# Fitting a nanobody to a strand and helix of a TusA family protein

A site that combines exposed backbone, nonpolar side chains and a charged group poses a chemical problem: a binder must displace water from the nonpolar surface while giving the polar groups new partners. The target here, a sulfurtransferase TusA family protein from Pasteurellaceae, presented such a site to a 113-residue nanobody. All structures and effects on binding were computed, not measured.

Target sequence: MVNYSLDLTAYRCPLPLFMAKRAIKLLSVDEQLCIHLHQDAILQDFVYLCEKHSCQIETLKHNSDNSIILITKK

Starting nanobody: DVQLQASGGGSVQAGGSLRLSCVASQNISGFNTVGWYRQVPGSQRERVALIEGLLKLYAGSVEGRFTISRDNAKNSIYLQMNNLKPEDSAVYYCRAKSSGAYWGQGTQVTVSS

In the starting model, binder Y58 and G60 formed backbone hydrogen bonds with S5 and N3 of a target strand, while the nanobody's second binding loop, CDR2, also met a target helix. Each trial began from the best design so far, and only improvements were carried forward.

## The CDR2 face and a position in CDR1

Trial 1 replaced L with D at position 54 in CDR2, where the leucine had rested against target L15. Introducing aspartate was predicted to leave binding about the same. D54 formed a salt bridge with target R22 while binder E52 lost its own, so one charge pair had probably just substituted for another.

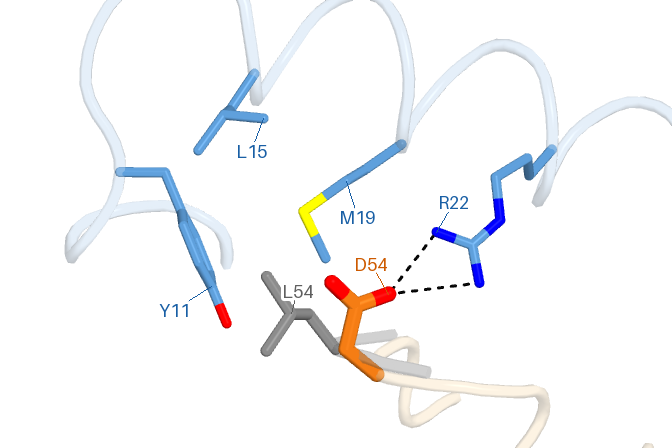
L to D at position 54 near target L15, M19 and R22, with the old side chain gray, the new one orange and target residues blue. Here and below, any dashes link polar atoms that lie close in one sampled model; the discussion ignores those that don't recur across predictions.

Trial 2 replaced L with I at position 57, a CDR2 residue lying against target Y4. With this replacement, the binder's modelled hold loosened. I57 touched target Y4 and A23, and binder L55 gained contact with target M19, so the contacts did not explain the loss.

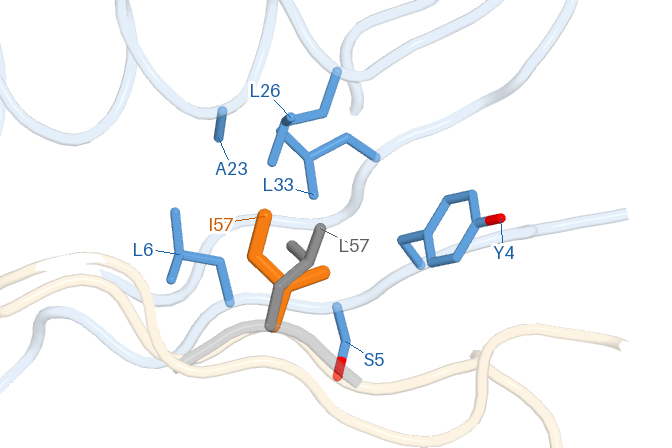
L to I at position 57, with target Y4, A23 and L26.

Trial 3 combined L to F at position 50 with L to Y at position 55, both in CDR2. L50 had touched target L26, and L55 had lain against target L6 and A23. The variant's predicted engagement faded sharply, and it could not be placed reliably on the target. The larger rings may have crowded the interface, but this trial could not separate their effects.

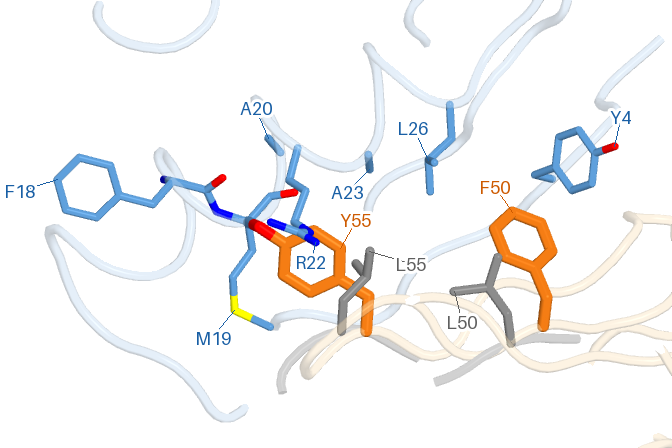
L to F at position 50 and L to Y at position 55, with target M19, A23 and L26.

Trial 4 replaced G with R at position 30 in CDR1, which had no consistent contact with the target. Once this was done, the binder was expected to grip about as tightly as before. Arginine found no lasting partner either, presumably because it lay too far away.

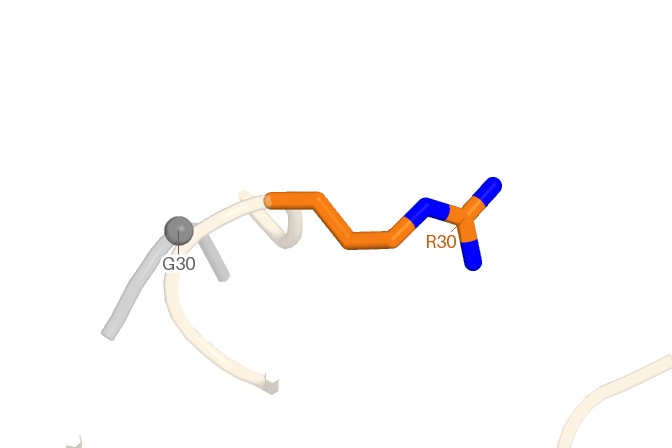
G to R at position 30, with no target residue close enough to draw.

Trial 5 made only the replacement of L with Y at position 55, the leucine beside target L6 and A23. Following it, the target was predicted to be bound far worse than by the starting design. No dependable arrangement emerged. Tyrosine alone was thus enough for a large loss, perhaps because its ring and hydroxyl did not fit the nonpolar space between strand and helix.

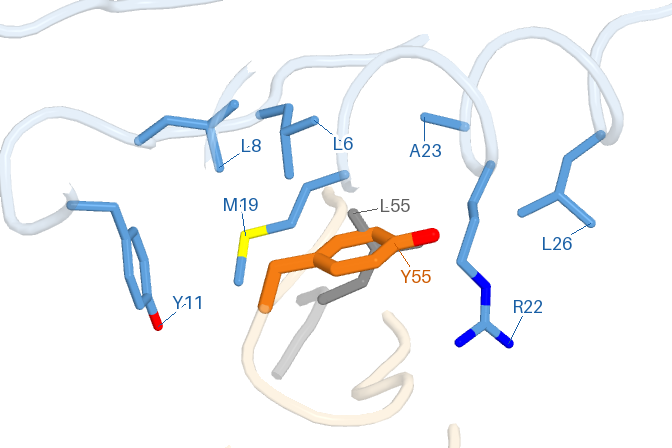
L to Y at position 55, with target L6, M19 and A23.

## The helix arginine and the strand tyrosine

Trial 6 replaced E with N at position 52, the CDR2 residue that formed a salt bridge with target R22. Introducing asparagine lowered predicted binding. N52 still made a hydrogen bond to R22, but a neutral amide probably attracted the arginine less than a carboxylate had.

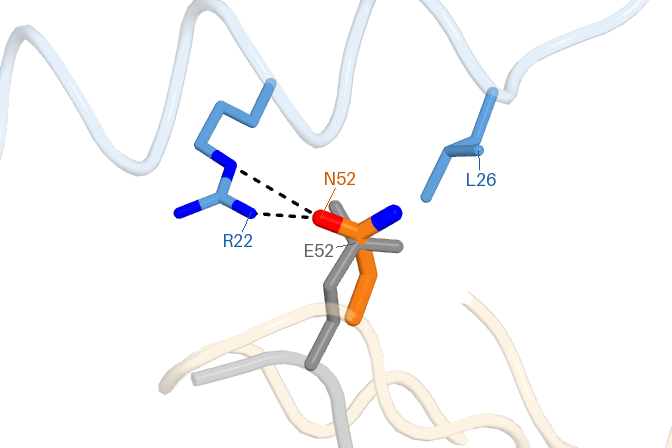
E to N at position 52, with target R22 and L26.

Trial 7 replaced L with T at position 57, against target Y4. With threonine, the computed hold loosened greatly, and the binder's placement became uncertain. This smaller, more polar side chain probably covered the tyrosine ring poorly.

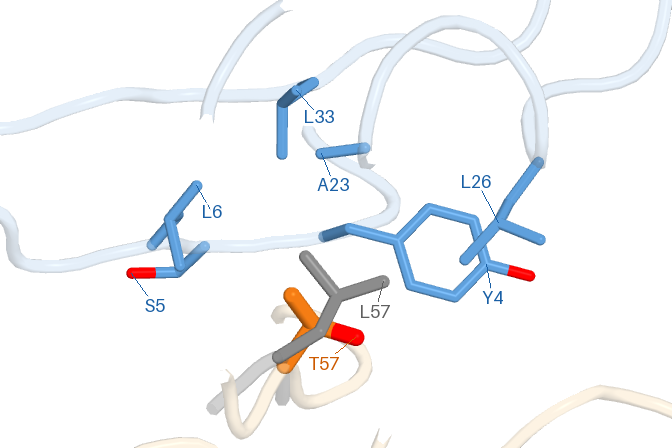
L to T at position 57, with target Y4, L6 and A23.

Trial 8 paired E to D at position 52 with L to Y at position 57, altering the partners of target R22 and Y4. The variant's modelled engagement fell steeply, leaving no trustworthy contacts to inspect. The shorter acid, the bulkier ring or both could have been responsible.

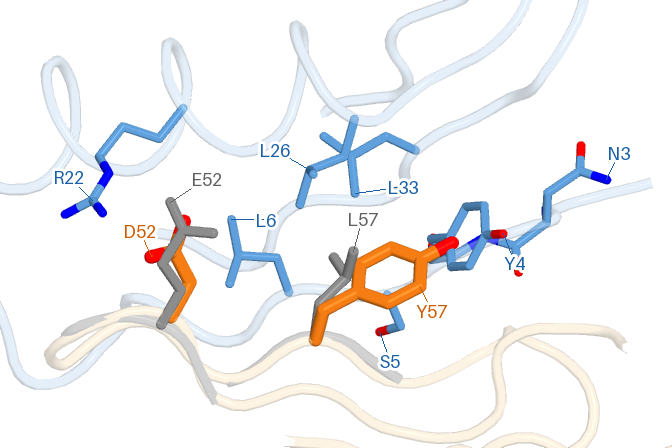
E to D at position 52 and L to Y at position 57, laid onto the earlier design's pose near target Y4 and R22.

Trial 9 combined L to Y at position 57 with Y to M at position 58 in CDR2. L57 had touched target Y4, and Y58 had paired with the backbone of target S5. Once both were replaced, the predicted grip was far looser, with no well-defined complex. Tyrosine at 57 was a suspect shared with the previous trial, but it was never tested alone.

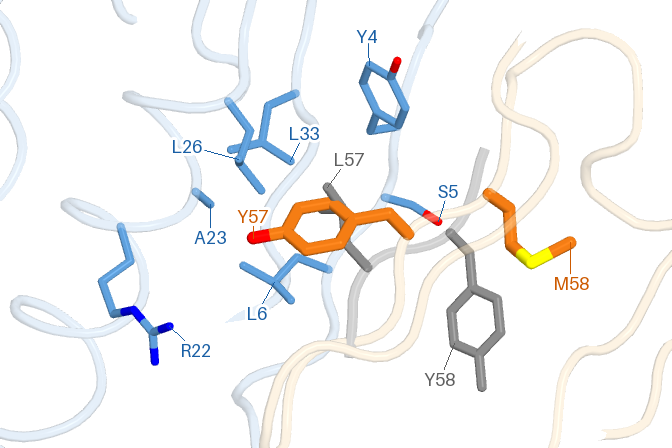
L to Y at position 57 and Y to M at position 58, with target Y4, S5 and L6.

Trial 10 joined L to D at position 54 with L to I at position 57, whose leucines had touched target L15 and Y4, respectively. Following these replacements, the target was predicted to be bound better than by the starting design, and both were kept. D54 took over the salt bridge to target R22 from binder E52, I57 touched target Y4 and A23, and binder L55 reached target M19.

Separately, one replacement had been neutral and the other harmful. Together they may have seated the loop more favorably, although the same contacts had appeared in the single variants and did not explain the gain.

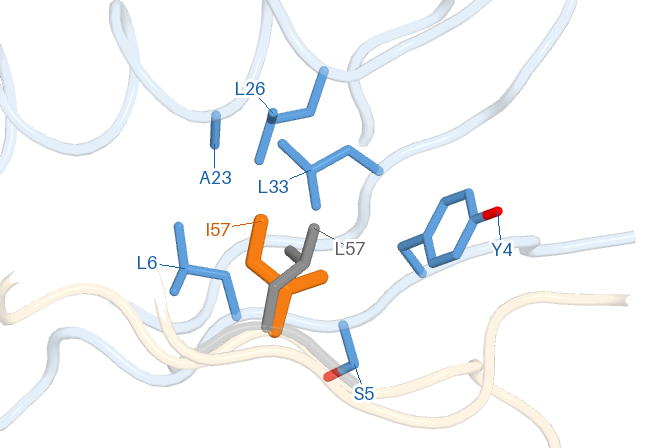
L to I at position 57, with target Y4, L6 and A23.

## Along CDR2 from helix to strand

Trial 11 replaced D with G at position 54, now the salt-bridge partner of target R22. Introducing glycine lowered predicted binding greatly, and no reliable pose remained. Leucine had served here earlier without a charge, so the cost may have included added loop flexibility and lost side-chain contact as well as the missing bridge.

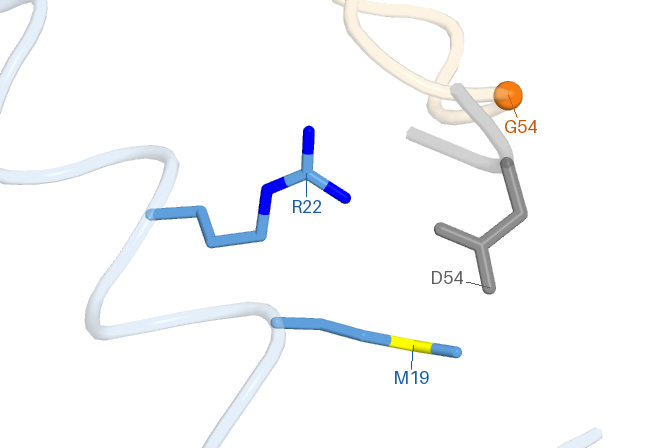
D to G at position 54, with target M19 and R22.

Trial 12 replaced K with I at position 56, a CDR2 residue that only grazed target S5 and L6. With isoleucine, the modelled hold tightened, and this became the best design so far. I56 remained peripheral, and binder L50 lost contact with target L26, so the contacts offered no explanation. A beta-branched residue may have favored an extended backbone beside the target strand.

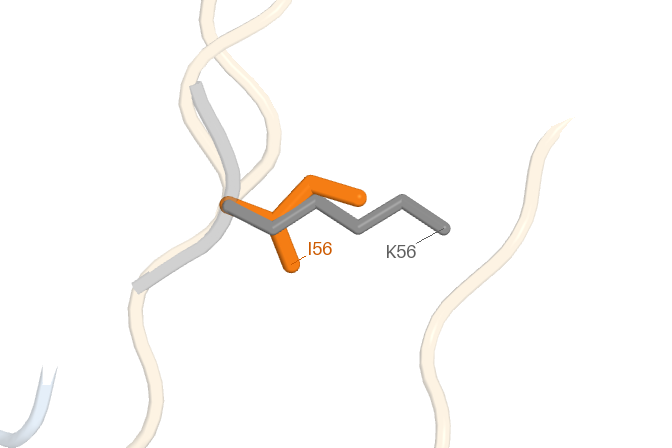
K to I at position 56, with no target residue near enough to draw.

Trial 13 replaced L with S at position 55, where leucine now nestled among target L6, M19, R22 and A23. The variant's predicted engagement faded drastically, and its position on the target was unresolved. Serine was probably too small and polar, as tyrosine had seemed too large, suggesting a close fit around leucine.

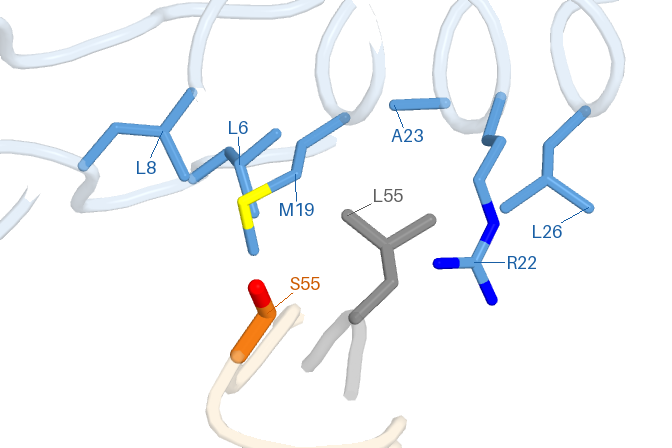
L to S at position 55, with target L6, M19, R22 and A23.

Trial 14 replaced I with M at position 57, against target Y4 and A23. Once this was done, the binder was expected to grip more loosely than the best design so far. M57 kept Y4 but exchanged A23 for target L26, and binder L55 lost target M19. Binder R47 gained a hydrogen bond to target Y4 and binder L50 regained target L26, but these apparently did not offset the altered packing around the flexible methionine.

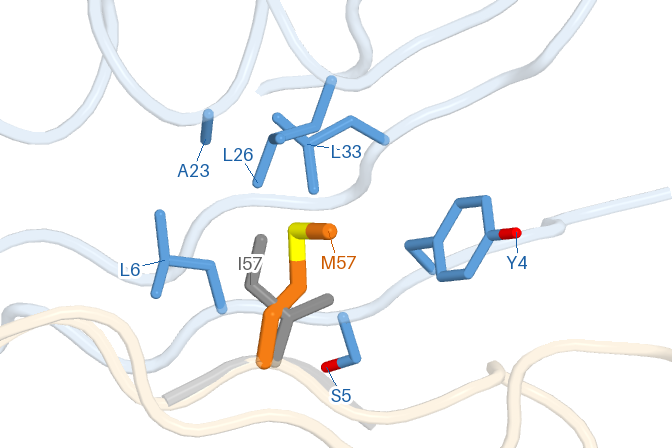
I to M at position 57, with target Y4, A23 and L26.

Trial 15 replaced I with F at position 56, still only brushing target S5 and L6. Following this replacement, the target was predicted to be bound better, and F56 was kept. It made little contact itself, but binder D54 now also lay against target M19. Since phenylalanine is not beta-branched, an indirect effect of nonpolar side chains on the loop would better fit both gains here.

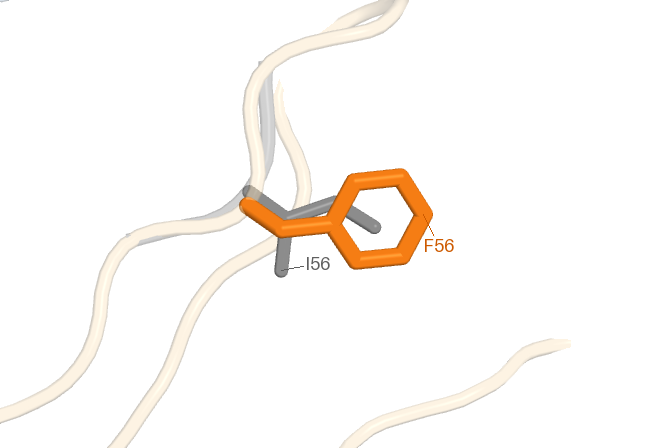
I to F at position 56, with no target residue close enough to draw.

Trial 16 replaced A with L at position 59, a CDR2 residue in faint contact with target N3 and Y4. Introducing leucine raised predicted binding, and it was kept. L59 lightly touched target V2 as well as N3 and Y4. It may have sheltered the end of the paired strands, though such light contacts left the reason uncertain.

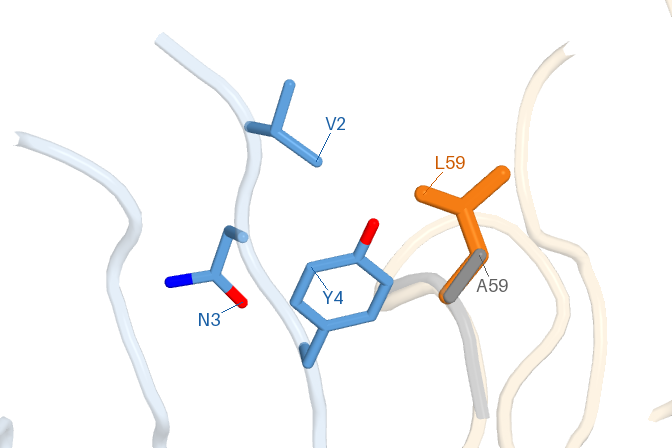
A to L at position 59, with target V2, N3 and Y4.

## The whole interface

The best design overall came from trial 16 and was predicted to bind far better than the start. It carried L to D at position 54, K to F at position 56, L to I at position 57 and A to L at position 59.

Final nanobody: DVQLQASGGGSVQAGGSLRLSCVASQNISGFNTVGWYRQVPGSQRERVALIEGDLFIYLGSVEGRFTISRDNAKNSIYLQMNNLKPEDSAVYYCRAKSSGAYWGQGTQVTVSS

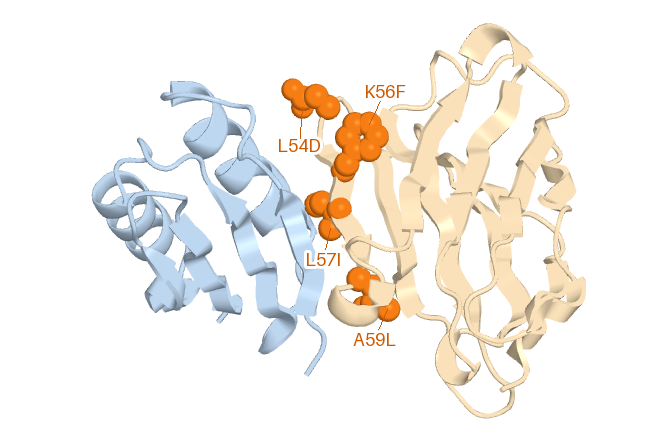
The final complex, with the target pale blue, the binder pale orange and side chains that differ from the start as orange spheres.

The predictions favored a binder with medium-sized aliphatic side chains between the target's strand and helix: leucine at 55 against target L6, M19, R22 and A23, and isoleucine at 57 against target Y4 and A23, provided that aspartate occupied 54. They also favored an acidic partner for target R22, supplied first by E52 and later by D54. Binder Y58 and G60 retained their backbone pairing with the strand, flanked by R47 and E63, while L50 and E52 covered target L26. At the margin, phenylalanine at 56 and leucine at 59 were preferred despite little direct contact.

The predictions argued against tyrosine or serine at 55, threonine, methionine and possibly tyrosine at 57, glycine at 54, and neutralizing the acid that paired with target R22.